# Designing a minibinder against lumazine synthase

The target is 6,7-dimethyl-8-ribityllumazine synthase from Caulochytrium protostelioides, an enzyme of riboflavin biosynthesis.

Target sequence: MTYIPGAIAEAKSSVLDRIPKDTPIHIVRTRWNPEIVNALVSGCRAQLEKRGMTHVVETTVSGCFELPYAAKIAIEKKAAAVVAIGVLIKGSTPHFDYIADATTHGLMKVQLTAGAPVIFGVLTCNTKDQAEARAGIAPDSHNHGTDWADAALEQIALRY

The 63-residue binder starts as: RKIENLEAELKEEEDGIKVYFSYDADGDRYYGSFLYKGNLDEAYKLAKKIIPDITLEEFKKLL

Co-folded model of the target and the binder:
Amino acid sequence: MTYIPGAIAEAKSSVLDRIPKDTPIHIVRTRWNPEIVNALVSGCRAQLEKRGMTHVVETTVSGCFELPYAAKIAIEKKAAAVVAIGVLIKGSTPHFDYIADATTHGLMKVQLTAGAPVIFGVLTCNTKDQAEARAGIAPDSHNHGTDWADAALEQIALRY
Amino acid sequence: RKIENLEAELKEEEDGIKVYFSYDADGDRYYGSFLYKGNLDEAYKLAKKIIPDITLEEFKKLL
């Protein structure tokens, strides 16, 4: 068993109460691996709704390599934060390491140069089962998309 | 911009009816919500903050 359910760390509500509820939050997500990515996106969106956020925009791109540019465009469109969601599985392509590296550094550069938080919601897994567990698809597993929603709100709250 | 595939879900809450909506525009999917307390004019103003191009006729279909 590669996943053990544990206590979920939630953002403190007093910090999040400072965020205007109509603050726009963008999810940029990949089309590839749709079952896993759809679950992560649904978890992220549901958590934002649970926190009372009333304005979410979802943008679909082809794969992880396209996530950094989409995040930049979302920030130019006034996203207060971006959650970048994608899945890379080592056995699926021969250039796994190259794409994971480019995606990771590209998203960090966008965050620091475009002036808004970019949450790294990219799973890099050795197996499909590991990715499914982190997407909350496997029995007794936790959907990490919910953690990324809270991370986005905590980063936005730094401005308040 | 042209609003397509407008959908809504209504949920009762203590303070009124929470309206969750979503739509496609410019290649993106937009998700929003507002609390409807029975005042059409006030609710329409809230919806326009999220969907600036929404017409009153389209808004009434959410309810």

The site centers on a target strand running from H55 to T59, with T54 in the loop just before it and R45, E49 and K77 on nearby helices. The binder lays its third strand alongside, pairing backbone to backbone. All structures and outcomes here come from computational prediction, so real binding may differ.

Each step makes one or more substitutions in the current lead, meaning the best design so far.

## The paired strands

Step 1. Binder Y31 rests against target R45, V56 and E58, and its backbone hydrogen-bonds to V56. Would a Y31D variant be preferred over the starting design?

Result: No, it is predicted to bind far worse, and it cannot be placed reliably on the target. Aspartate probably covers too little of the surface the ring occupied, and it brings a negative charge near E58.

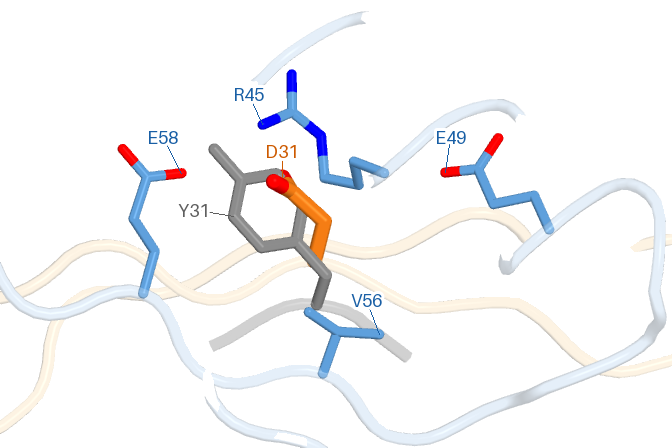
Y31D overlaid on the earlier pose, with the old side chain gray, the new one orange and target R45, E49, V56 and E58 blue. Here and below, any dashes link polar atoms that lie close in one sampled model; some don't hold up in repeat predictions, and the text doesn't count them.

Step 2. Binder R29 pairs its backbone with target E58, while binder Y30 lies against V57. Do R29W and Y30R together compromise recognition?

Result: Yes, predicted recognition suffers severely, and no dependable binding arrangement emerges. Arginine may be a poor partner for the nonpolar V57, but either substitution could be responsible.

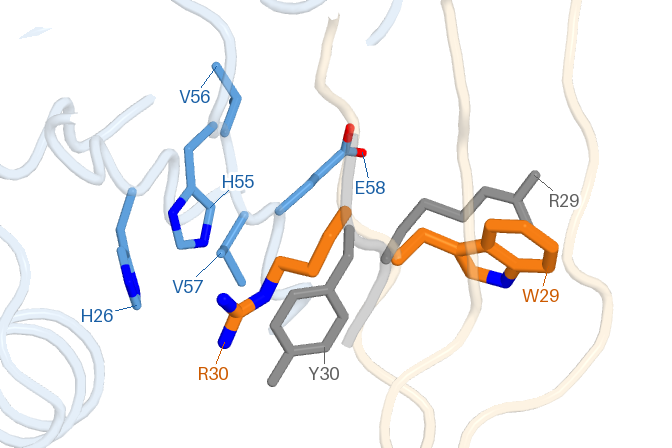
R29W and Y30R overlaid on the earlier pose, near target H55, V56, V57 and E58.

Step 3. Y31K puts a long, positive side chain where the binder's ring meets target R45, V56 and E58. How does this variant compare with the current lead?

Result: It is expected to bind much more weakly, with its position on the target uncertain. Since both charges fare badly here, the loss of the broad tyrosine side chain is the likelier shared cause.

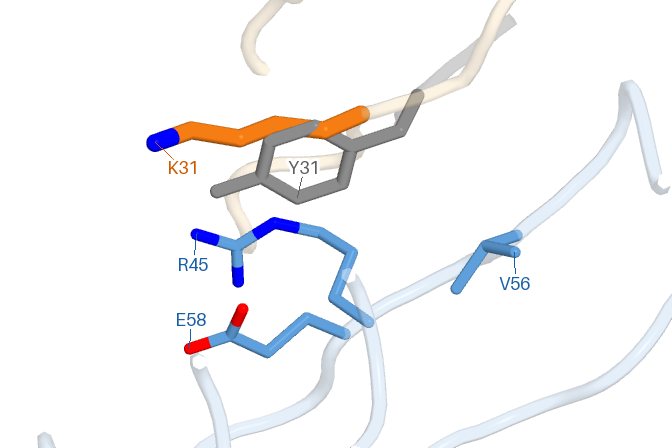
Y31K overlaid on the earlier pose, beside target R45, V56 and E58.

Step 4. Binder D28 touches target V57 and T59, hydrogen-bonds to T59 and forms a salt bridge with K77. Would D28Y, combined with Y31D at the R45, V56 and E58 patch, be preferred?

Result: No, the current lead is favored by a wide margin, and the model finds no convincing placement for the variant. Y31D does this on its own, so little can be learned about D28Y.

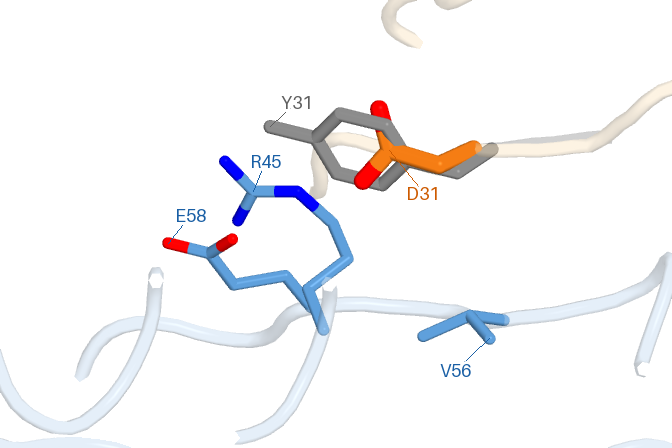
Y31D overlaid on the earlier pose, with target R45, V56 and E58.

Step 5. D28Y again replaces the binder's partner for target T59 and K77, now with Y31I in place of the ring over V56. Does this pair compromise recognition?

Result: Yes, computed binding is far poorer, again without a trustworthy docked structure. Isoleucine suits a strand but lacks tyrosine's reach, and tyrosine at 28 cannot keep the salt bridge. Both losses may contribute.

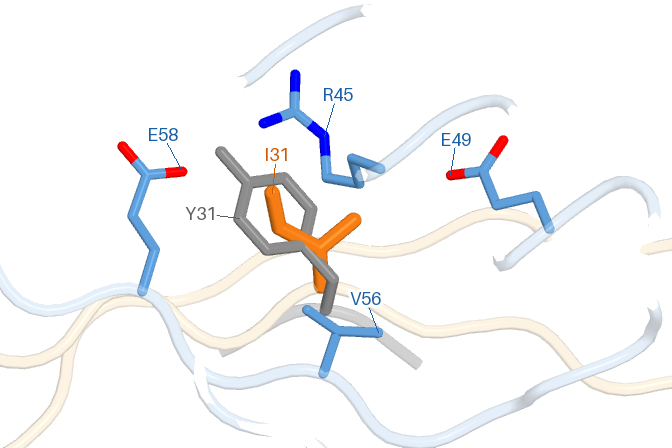
Y31I overlaid on the earlier pose, among target R45, E49, V56 and E58.

## Around the T54 loop and the binder's fold

Step 6. Binder I50, on the helix, sits against target T54. How does I50K bind compared with the current lead?

Result: It is predicted to bind more tightly and becomes the current lead. K50 only grazes T54, and the backbone hydrogen bond from binder S33 to T54 disappears, so the contacts do not explain the gain. Lysine may simply suit this polar rim, near target D22, better than isoleucine.

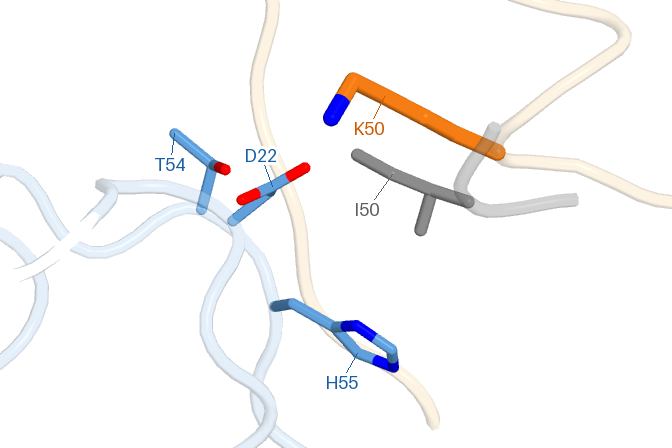
I50K with target D22, T54 and H55.

Step 7. Binder K11 and K18, on the first and second strands, make no lasting contact with the target. Would a variant with K11R and K18R be preferred?

Result: Yes, modelled binding improves, and both substitutions are carried forward. R18 brushes target T54, while R11 still has no stable partner. Arginine keeps the charge and offers more hydrogen-bond donors, but such a small change in contacts leaves the cause unclear.

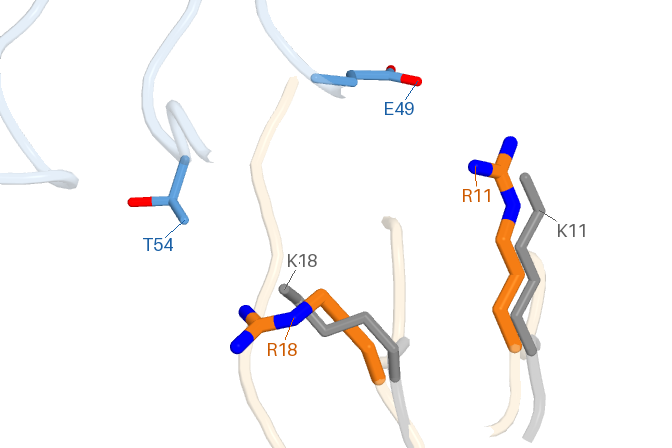
K11R and K18R with target E49 and T54.

Step 8. Binder L35, on the third strand, and L46, on the helix, also lack persistent target contacts. Do L35P and L46I compromise recognition?

Result: No, predicted recognition improves, and this variant takes over as the current lead. Neither new residue engages the target. Elsewhere, binder R11 gains a salt bridge with target E49, and binder D28 stops nestling against T59 but keeps its hydrogen bond. The pair may act indirectly by adjusting how the binder's sheet is presented.

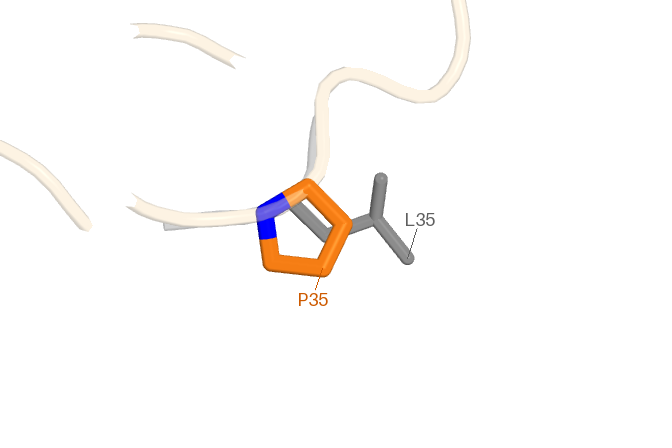
L35P, with no target residue close enough to be drawn.

## The face of the sheet and its neighbors

Step 9. Binder Y20 leans on target E49. Binder Y31 covers R45 and V56, pairs with the V56 backbone and, in the current lead, hydrogen-bonds to E58. How does a variant with Y20F and Y31V compare?

Result: Its predicted binding is much weaker, and its placement is unreliable. Valine's small size fits the earlier losses at position 31, though the missing hydroxyl at 20 could add to the effect.

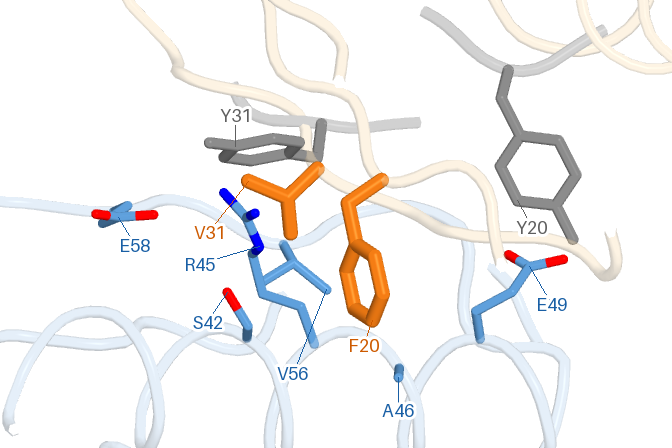
Y20F and Y31V near target R45, E49, V56 and E58.

Step 10. Binder Y30 lies against target V57, and binder G32 just reaches T54. Would Y30N with G32N be preferred over the current lead?

Result: No, the lead is expected to bind better. N30 only skims V56 and V57, and N32 lightly touches T54 and H55. Binder S33 regains its backbone bond to T54, which apparently cannot offset the thinner cover over V57 or any cost of replacing glycine.

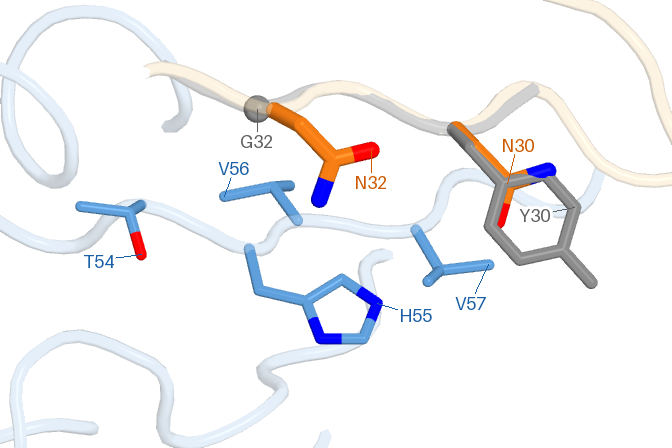
Y30N and G32N along target T54, H55, V56 and V57.

Step 11. Binder D28 contacts target V57, T59 and K77, while binder Y31 spans R45, V56 and E58. Do D28Q and Y31S compromise recognition?

Result: Yes, the prediction is far worse. The binder shifts, bringing its R29 close to the like-charged target R45. Q28 keeps the V57 contact and T59 hydrogen bond but loses the K77 salt bridge. S31 keeps the backbone pairing and hydrogen-bonds to E49, but gives up the ring's contacts. Neutral hydrogen bonds seem a poor exchange for a charge pair and a broad ring.

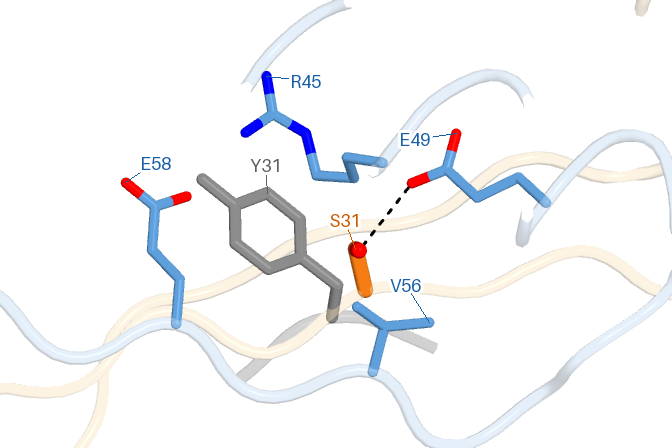
Y31S with target R45, E49, V56 and E58.

Step 12. Binder Y20 rests on target E49, and binder G32 is in faint contact with T54. How do Y20V and G32S together affect binding?

Result: The variant is modelled as binding far more weakly. S32 adds a hydrogen bond to the T54 backbone, but V20 loses steady contact with the target. Valine is probably too short to reach E49, although position 32 may also prefer having no side chain.

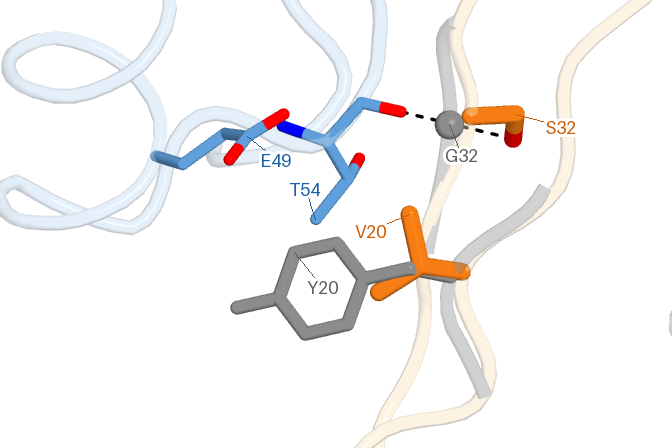
Y20V and G32S with target E49 and T54.

Step 13. Y20F changes the binder's ring against target E49, and Y31W changes the one across R45, V56 and E58. Would this variant be preferred?

Result: No, predicted binding is worse, though the drop is smaller than with the other replacements of Y31. F20 still lies against E49, and W31 preserves tyrosine's contacts, including a hydrogen bond to E58. The contacts do not account for the decline, but a large ring with a hydrogen-bond donor appears to be the closest stand-in at 31.

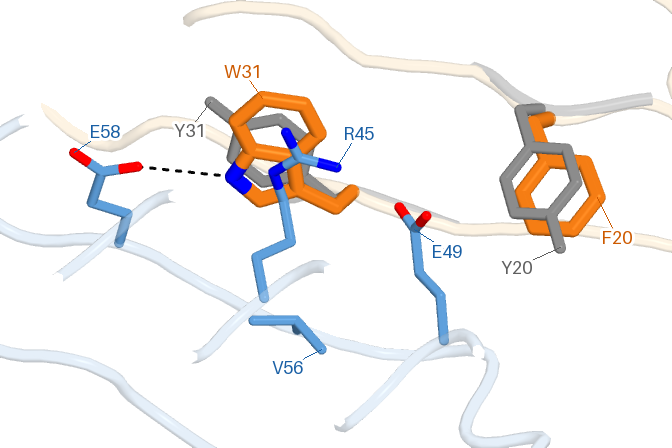
Y20F and Y31W against target R45, E49, V56 and E58.

## Charged residues and supporting contacts

Step 14. Binder R18 and S33 each make glancing contact with target T54. Do R18L and S33T compromise recognition?

Result: Yes, recognition is predicted to weaken. T33 forms a backbone hydrogen bond with T54, but L18 falls out of contact, and the salt bridge from binder R11 to target E49 is lost. That bridge may be worth more than the added backbone bond.

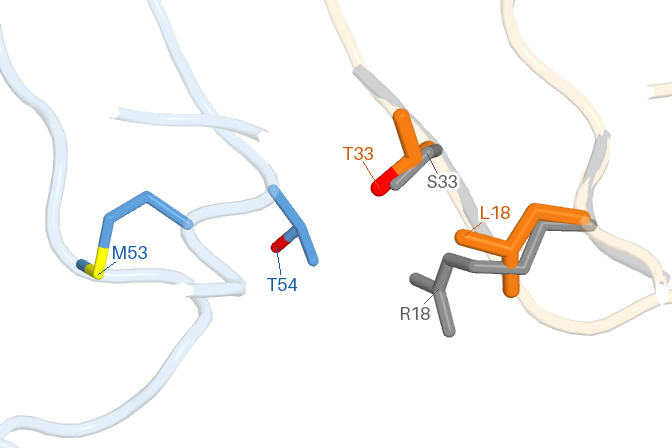
R18L and S33T near target M53 and T54.

Step 15. Binder R11 forms the salt bridge with target E49, and binder R29 pairs with the E58 backbone. How does a variant with R11G and R29H compare?

Result: It is expected to bind much more weakly, and the model cannot settle on where it sits. Glycine cannot bridge to E49 and may loosen the first strand. Histidine also removes most of the positive charge at 29, so the cause cannot be pinned on one position.

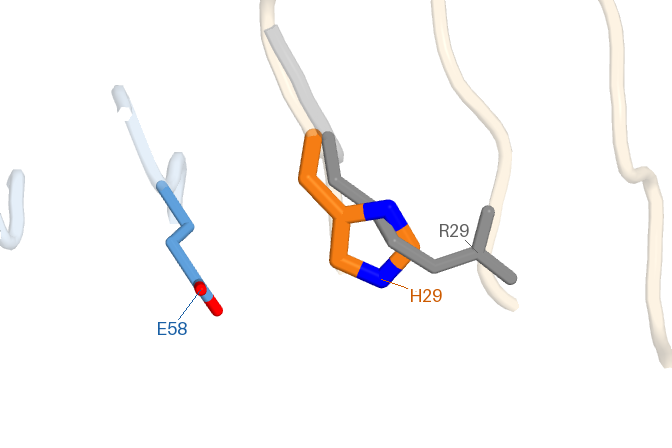
R29H overlaid on the earlier pose, beside target E58.

Step 16. R29Y alters the binder residue paired with target E58, and Y31F removes the hydroxyl from the ring over R45 and V56. Would the pair be preferred?

Result: No, the lead is strongly favored in the prediction, and the variant has no credible binding geometry. Phenylalanine has no side-chain donor for E58, which suggests a ring alone may not suffice. However, every variant lacking R29 fares this badly, so R29Y could equally be the cause.

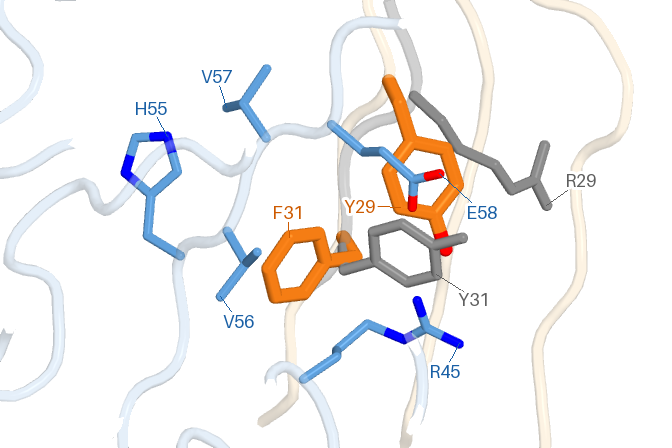
R29Y and Y31F overlaid on the earlier pose, near target R45, V56, V57 and E58.

Step 17. Binder R11 and Y20 both meet target E49, by a salt bridge and by close packing respectively. Do R11K and Y20N compromise recognition?

Result: Yes, computed binding is far worse. Neither K11 nor N20 holds a contact with the target, although binder S33 recovers its backbone bond to T54. Losing hold of E49 is the likely reason, and keeping a positive charge at 11 does not prevent it.

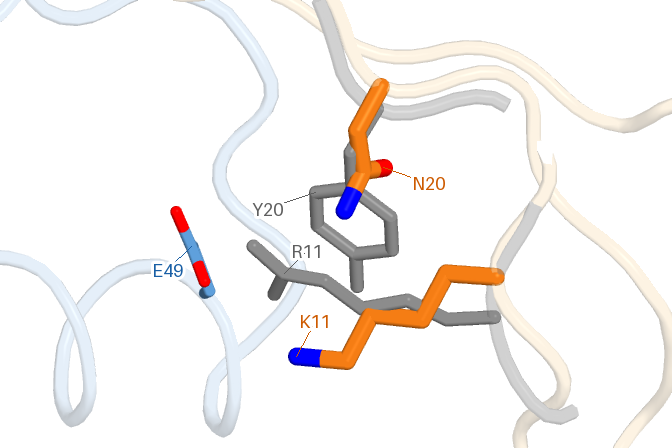
R11K and Y20N with target E49.

## What this target wants from a binder

The best design is the lead from step 8, carrying K11R, K18R, L35P, L46I and I50K. It is predicted to bind far better than the starting design, with a confidently modelled interface.

Final sequence: RKIENLEAELREEEDGIRVYFSYDADGDRYYGSFPYKGNLDEAYKIAKKKIPDITLEEFKKLL

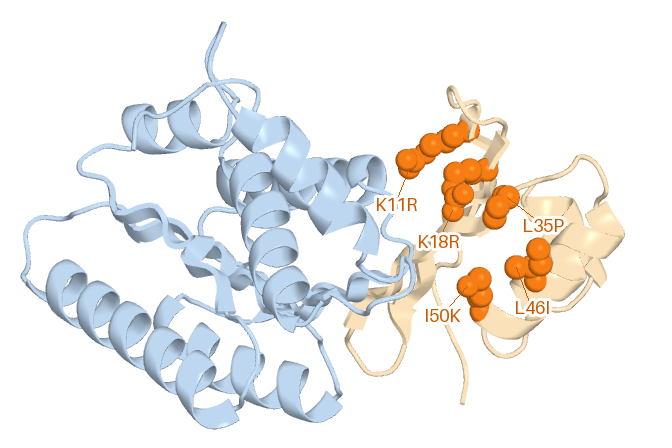
The final complex, with the target pale blue, the binder pale orange and side chains that differ from the start as orange spheres.

The predictions favor a binder strand that pairs with target V56 and E58 through positions 31 and 29. Tyrosine at 31 has the clearest support: it covers R45 and V56 and hydrogen-bonds to E58. Along the same strand, the favored design keeps a ring at 30 against V57, arginine at 29, glycine at 32, and aspartate at 28 for T59 and K77. Target E49 is best met by arginine at 11 and a ring at 20, tyrosine among those tried. These other preferences rest on combined substitutions and are less certain.

At the rim, the predictions favor lysine over isoleucine at 50, and they reward the paired changes at 11 and 18 and at 35 and 46. They disfavor small, aliphatic or charged residues at 31, short side chains at 20, and giving up contacts with V57 or E49 for a hydrogen bond to T54.